Scientist: The target is the twitching motility protein PilT, or possibly one domain of it: MVIVALDTNALMVPVELEIRIFEELELLLPSPEFVIPEPVLQELSSLKHGKGVASRAARVGLDLAKMRCKIIKTENAAADESFLELSYTSQIDYVVTNDLSLRDRLLGTGIPVVGVRGQNTLHIMEP

The starting minibinder is: RRRFRRFVRRLVRFVSRRFGLDPDDFLDYVDDDAFDDFVLLFKFTFPRAYDRIRDGDDDDDIDFERFDLDIVRPMVESLLRRIRAARRARQ

Predicted structure:
Amino acid sequence: MVIVALDTNALMVPVELEIRIFEELELLLPSPEFVIPEPVLQELSSLKHGKGVASRAARVGLDLAKMRCKIIKTENAAADESFLELSYTSQIDYVVTNDLSLRDRLLGTGIPVVGVRGQNTLHIMEP
Amino acid sequence: RRRFRRFVRRLVRFVSRRFGLDPDDFLDYVDDDAFDDFVLLFKFTFPRAYDRIRDGDDDDDIDFERFDLDIVRPMVESLLRRIRAARRARQ
Repeated sequence: MVIVALDTNALMVPVELEIRIFEELELLLPSPEFVIPEPVLQELSSLKHGKGVASRAARVGLDLAKMRCKIIKTENAAADESFLELSYTSQIDYVVTNDLSLRDRLLGTGIPVVGVRGQNTLHIMEP
Repeated sequence: RRRFRRFVRRLVRFVSRRFGLDPDDFLDYVDDDAFDDFVLLFKFTFPRAYDRIRDGDDDDDIDFERFDLDIVRPMVESLLRRIRAARRARQ
């Protein structure tokens, strides 16, 4: 059993890239439990208004977060910093993100990162 | 698309009767971004059921009791709240 945190864009991936991300993570990782820091929930809420694929991705992503993820409070109000906080406090085992800056920082804390690569497949990057 | 509309209406009725929800706003409002978002949410929550409906399997034989109702109930509640909000904004 591993704790897997998803960033804002990872939750938009199902709609934007047509990836069944929770099903794919369940195949890739041993018995994952999904979490998000509270700032990610707020980011999705701020992006859901309007028309277009990105807004739809945010609306559906917000609902998926509420249904499939545990919401974790963090001291940091910034989403990127909240993931680092969770890593430093040993509350998470993996983070799903394609943000290169966040990825490099998380690898530096010693945890692996899951990203989306070519042909819309998930890939683990080890620290 | 017409098959998903019929399926979603049946699902909303089933859940609403089971849990005492009021589906009237859904029944009055057929074309909405809320419906399209619900279908996408359903696709990514119940992918096998979605595939069966998409591929033309008979949705009249779907046993709604086989869905995890702890997952389906919040989906339906969220859809109904969103449709009510959209209707009020039009008035």

Colleague: All structures and outcomes here come from computer models, not measurements.

Scientist: Would the binder be predicted to bind better or worse after L41A+P74F?

Colleague: Far better, so this becomes the current lead. Binder Leu41, in helix 3, rests against target Val60, Asp63, Leu64 and Met67, whereas alanine only grazes that patch. In helix 5, Pro74 has no steady contact, but Phe74 lies against target Asp63, Lys66 and Met67, and binder Ile71 now reaches Met67 too. The smaller residue may let helix 5 settle in with its new ring, though neither mutation can take sole credit.

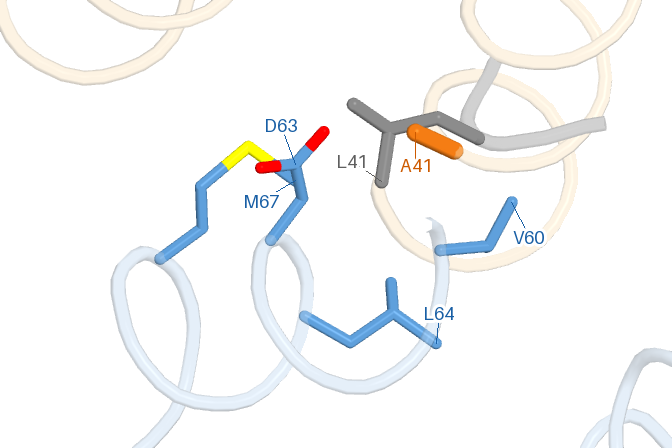
L41A beside target Val60, Asp63, Leu64 and Met67, with the old side chain gray, the new one orange and target residues blue. Only one of the repeated predictions is pictured each time, with dashes for its possible hydrogen bonds; the description keeps to bonds found in a majority of the models.

Scientist: Claim: adding D36L+K43E gives a better predicted binder than the current lead. Agree or disagree?

Colleague: Agree, and it takes over as lead. Both sites are in helix 3. Binder Asp36 forms a salt bridge with target Arg56, while Leu36 packs against that arginine, whose long side chain is partly nonpolar. Binder Lys43 hardly meets target Arg20, but Glu43 both leans on it and forms a salt bridge. Replacing a positive charge with a negative one there plausibly helps.

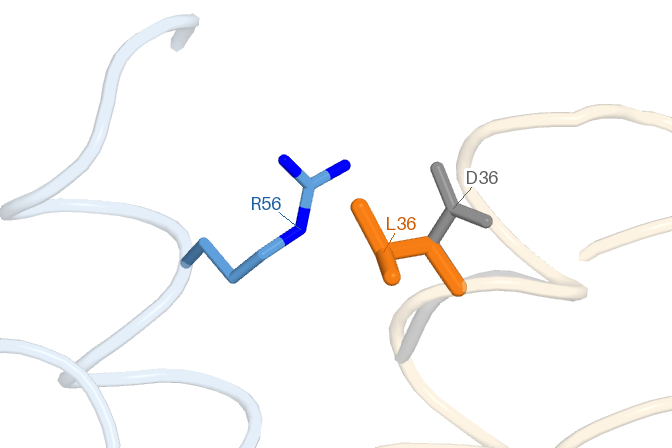
D36L beside target Arg56.

Scientist: What does F19E+T45L do to predicted binding?

Colleague: It weakens it, so the lead stands. Binder position 19, in helix 1, has no steady target contact either way. Thr45, in helix 3, just brushes target Leu64, Met67 and Arg68, while Leu45 packs against Leu64 and Met67. However, binder Arg82 loses its salt bridge to target Asp63 and sits near the similarly charged Arg59, which may outweigh the added packing.

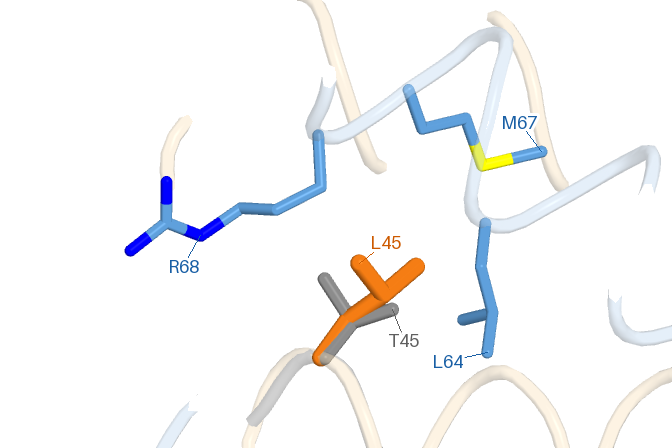
T45L with target Leu64, Met67 and Arg68.

Scientist: Would T45L+D60A bind better or worse in the model?

Colleague: Worse. Binder position 60 is in a loop and makes no lasting target contact with either residue. Leu45 again presses on target Leu64 and Met67, and binder Arg82 again trades target Asp63 for an unfavorable neighbor, Arg59. The repeat suggests that leucine shifts how the binder sits.

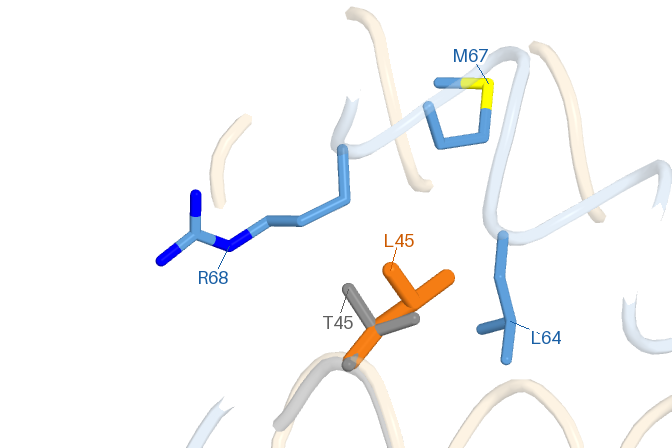
T45L next to target Leu64, Met67 and Arg68.

Scientist: Claim: T45L+V72R beats the current lead in predicted affinity. Agree?

Colleague: Disagree; it is far worse. Leu45 makes the same contacts, and binder position 72, in helix 5, holds no steady contact as valine or arginine. Binder Arg81 gains a salt bridge to target Asp63, but Ile71 and Met75 lose target Met67, and Phe74 loses target Lys66. Helix 5 seems to have slipped, and the new charge pair apparently cannot compensate.

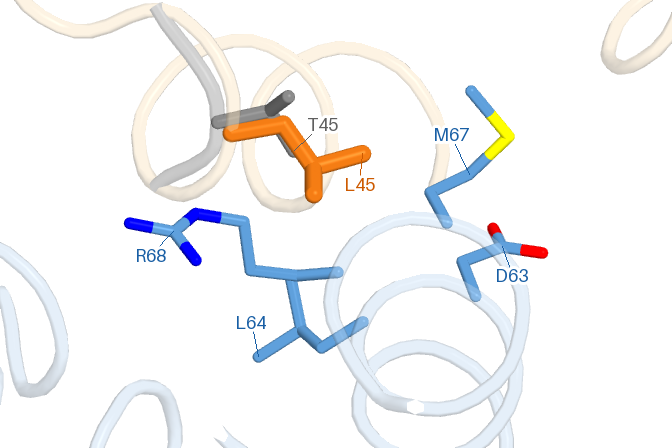
T45L with target Asp63, Leu64, Met67 and Arg68.

Scientist: What does T45L+A49L do to modelled binding?

Colleague: It weakens it. Binder Leu45 now packs against target Arg68 as well as Leu64 and Met67, while position 49, in helix 4, has no steady contact before or after. No contact is lost, so the contacts leave this drop unexplained.

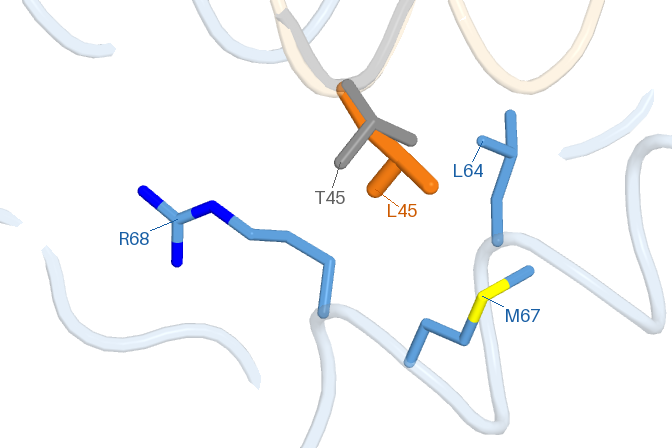
T45L near target Leu64, Met67 and Arg68.

Scientist: Is P23E+A34V predicted to bind better or worse?

Colleague: Neither; it should be similar, and the lead stays. Binder positions 23, in a loop, and 34, in helix 3, do not steadily engage the target in either design. Binder Asp37 stops packing against target Val60, at little apparent cost.

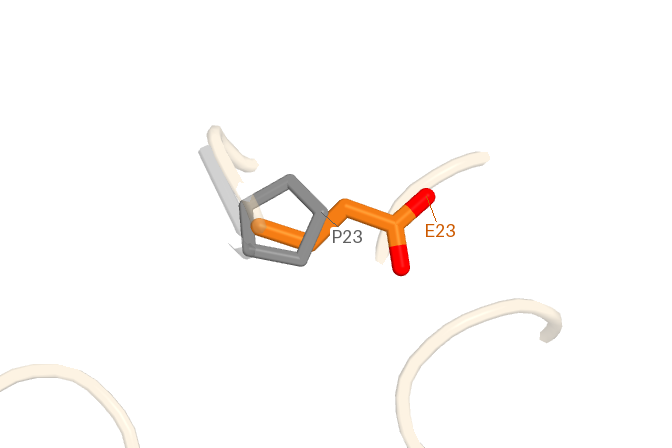
P23E, with no target residue close enough to be drawn.

Scientist: Claim: T45L+L79F is expected to outbind the current lead. Agree or disagree?

Colleague: Disagree; it is worse. Binder Leu45 contacts target Leu64, Met67 and Arg68, and position 79, in helix 5, has no steady contact with either side chain. Binder Phe74 loses target Asp63. T45L never appears alone, but its setbacks with such different partners suggest that leucine fits poorly despite the extra contact.

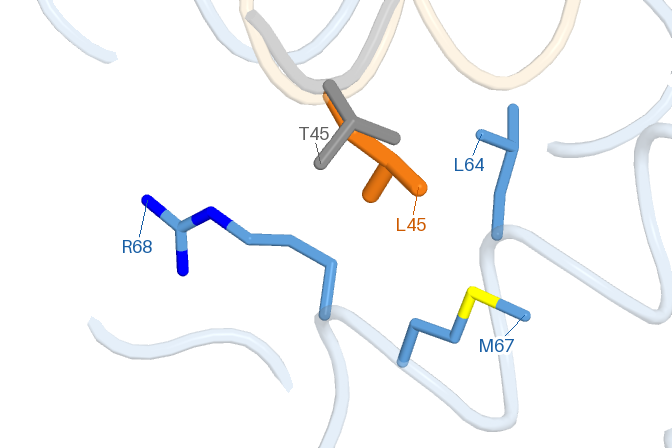
T45L alongside target Leu64, Met67 and Arg68.

Scientist: What does L40I+D51P do to predicted binding?

Colleague: It weakens it sharply, and the model finds no reliable bound arrangement. In the lead, binder Leu40 in helix 3 packs against target Arg56 and Val60, and Asp51 in helix 4 forms a salt bridge with target Arg20. Isoleucine branches closer to the backbone, while proline removes the charge and can disrupt a helix. Either could be responsible.

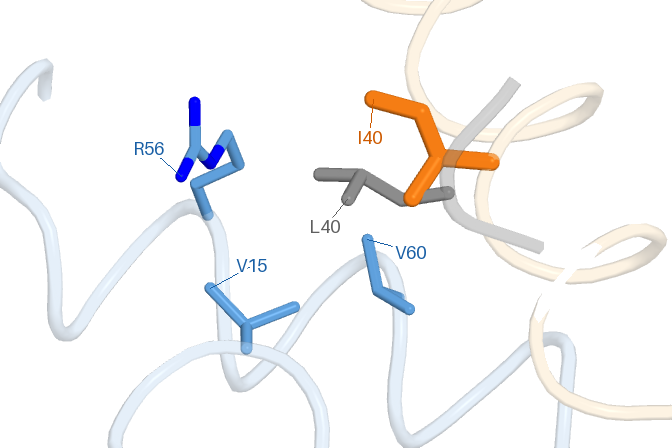
L40I with target Val15, Arg56 and Val60.

Scientist: Would L40R+Y50L be expected to bind better or worse?

Colleague: Far worse, again with no trustworthy placement. Arginine would put a positive charge where binder Leu40 meets target Arg56 and the nonpolar Val60, a likely mismatch. Binder Tyr50, in helix 4, only skims target Arg20, but replacing it might affect the binder's own fold.

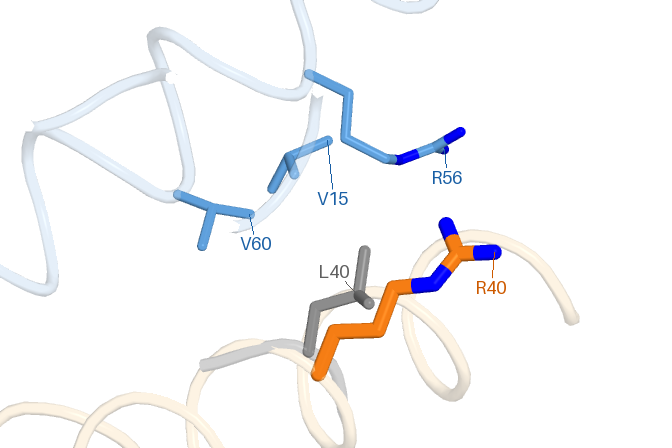
L40R laid onto the earlier design's pose, with target Val15, Arg56 and Val60.

Scientist: Claim: D37G+F74L improves predicted binding over the current lead. Agree?

Colleague: Disagree; it is much worse, and its position on the target is uncertain. Binder Asp37, in helix 3, forms salt bridges with target Arg56 and Arg59 and packs against Val60. Glycine offers none of that and tends to loosen helices. Leucine also has less surface than binder Phe74 to cover target Asp63, Lys66 and Met67.

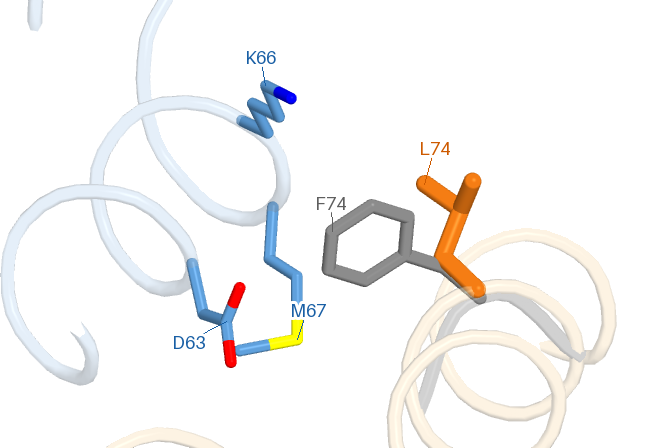
F74L laid onto the earlier design's pose, with target Asp63, Lys66 and Met67.

Scientist: What does I71E+F74E do to computed binding?

Colleague: It weakens it greatly. Binder Glu71 still lies against target Met67, as isoleucine does, but Glu74 keeps none of the ring's contacts steadily. Elsewhere, binder Thr45 gains target Arg68 and binder Asp37 loses target Val60. Negative charges probably suit this patch poorly, with Met67 nonpolar and Asp63 itself negative.

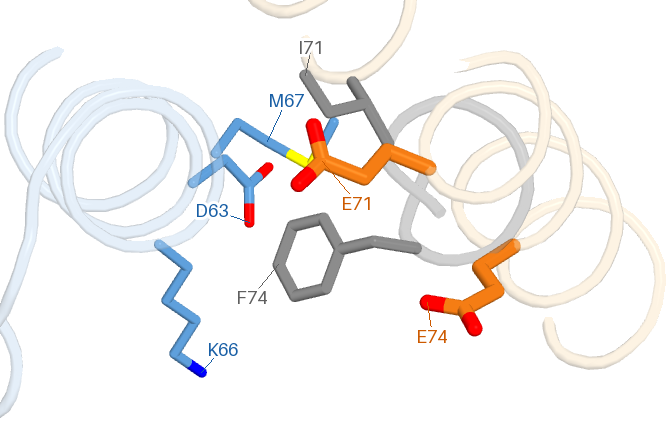
F74E and I71E with target Asp63, Lys66 and Met67.

Scientist: Does the model expect better or worse binding after L36W+F44I?

Colleague: Worse. Binder Trp36 only grazes target Arg56, which leucine packs against. Binder Phe44, in helix 3, sits among target Pro14, Val15, Ile19, Arg20 and Leu64; isoleucine loses Val15 and Ile19 and picks up Phe22. Neighboring contacts reshuffle, and salt bridges break between binder Asp33 and target Arg56, and between binder Asp37 and target Arg59. The changed shapes may reseat helix 3 less favorably.

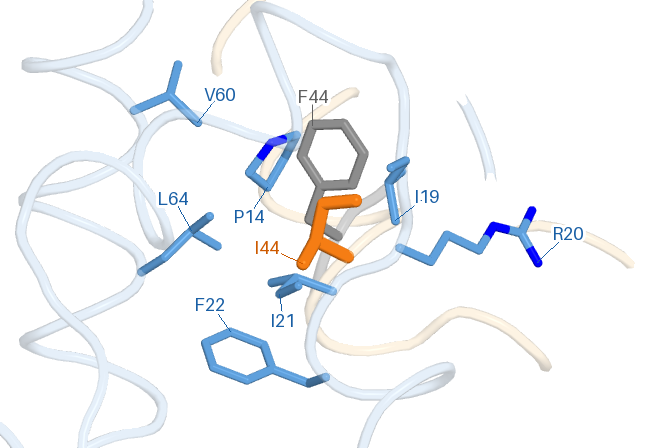
F44I among target Pro14, Ile19, Arg20, Ile21, Phe22, Val60 and Leu64.

Scientist: Claim: A41Y+S78H is a better predicted binder than the current lead. Agree or disagree?

Colleague: Disagree; it is far worse, with no dependable pose. Binder Ala41 lightly touches target Val60, Leu64 and Met67, and Ser78 in helix 5 lightly touches target Asp63. Both replacements add a ring, so crowding is a reasonable guess.

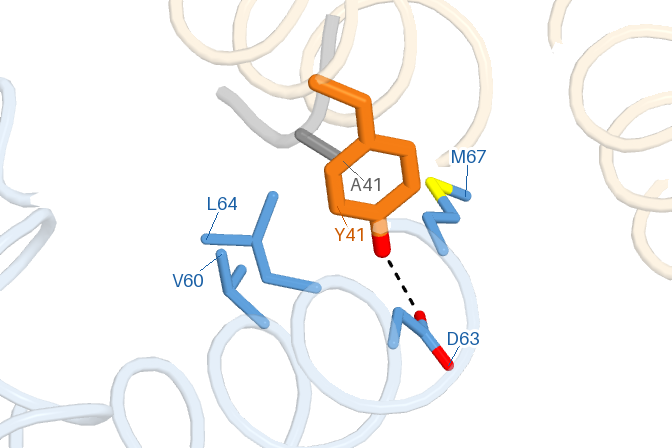
A41Y with target Val60, Asp63, Leu64 and Met67.

Scientist: What does D33L+P47K do to expected binding?

Colleague: It weakens it severely, and the model cannot place the binder with confidence. Leucine cannot make the salt bridges from binder Asp33, in helix 3, to target Lys51 and Arg56. Binder Pro47, in helix 4, nestles against target Arg20 and Glu23, and lysine there might repel the arginine.

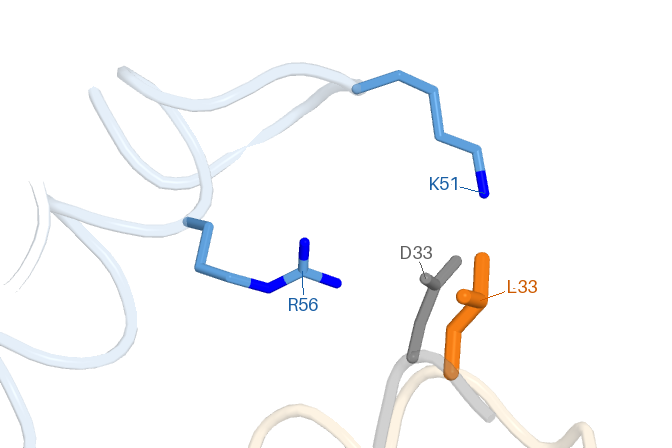
D33L laid onto the earlier design's pose, with target Lys51 and Arg56.

Scientist: Would L36S+E43R be predicted to bind better or worse?

Colleague: Far worse, and no clear pose emerges. Serine is probably too small and polar to replace binder Leu36 against target Arg56. Binder Arg43 would exchange the salt bridge with target Arg20 for a like charge.

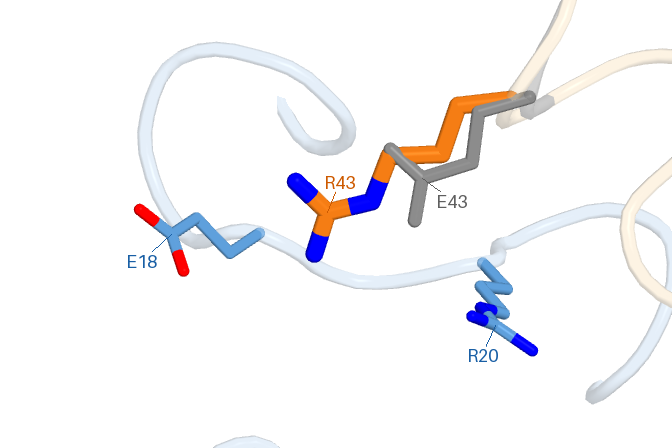
E43R with target Glu18 and Arg20.

Scientist: Claim: L36R+F74M outdoes the current lead in modelled binding. Agree?

Colleague: Disagree; it is far worse. Binder Arg36 still packs against target Arg56, but brings positive charges together. Binder Met74 keeps target Met67 and loses Asp63 and Lys66. Repulsion and reduced coverage may both contribute.

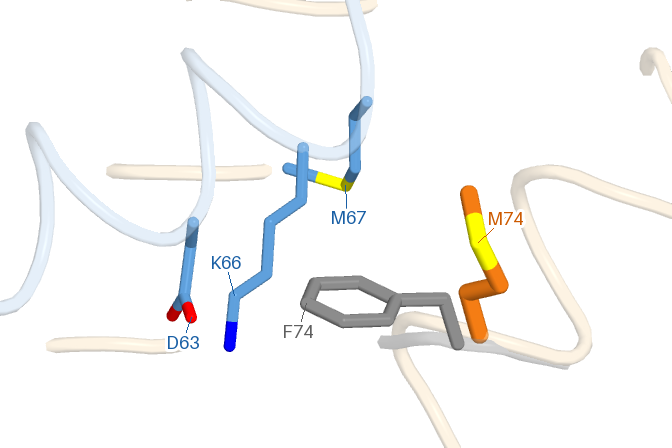
F74M with target Asp63, Lys66 and Met67.

Scientist: Which candidate comes out best overall?

Colleague: The one carrying L41A+P74F+D36L+K43E, which has a confidently modelled interface and is predicted to bind far better than the start: RRRFRRFVRRLVRFVSRRFGLDPDDFLDYVDDDAFLDFVLAFEFTFPRAYDRIRDGDDDDDIDFERFDLDIVRFMVESLLRRIRAARRARQ

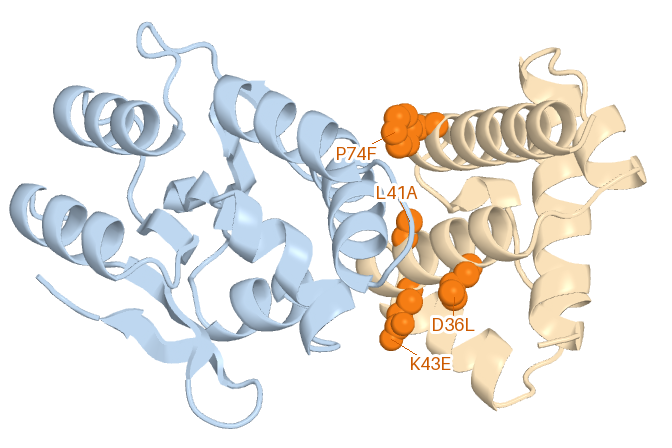
The whole final complex, with the target pale blue, the binder pale orange and side chains that differ from the start as orange spheres.

Scientist: So what does this target want from a binder?

Colleague: The predictions favor acidic residues facing its positive ones: binder Asp33 and Asp37 toward target Lys51, Arg56 and Arg59, and binder Glu43 and Asp51 toward target Arg20. Binder Arg82 supplies the opposite charge for target Asp63.

They also favor well-fitted nonpolar side chains. Binder Leu36 and Leu40 rest on target Arg56, with Leu40 also covering Val60. Binder Phe44 fills the patch around target Pro14, Val15, Ile19 and Leu64, and binder Pro47 meets target Arg20 and Glu23. Binder Ile71, Phe74 and Met75 surround target Met67, with the ring extending to Asp63 and Lys66.

Since the mutations come in pairs, individual preferences are inferred. Still, the predictions favor keeping binder positions 41, 45 and 78 small, and avoiding positive charges facing the target's arginines, acids against Met67, glycine or proline in place of the bridging aspartates, and loss of the rings at 44 and 74.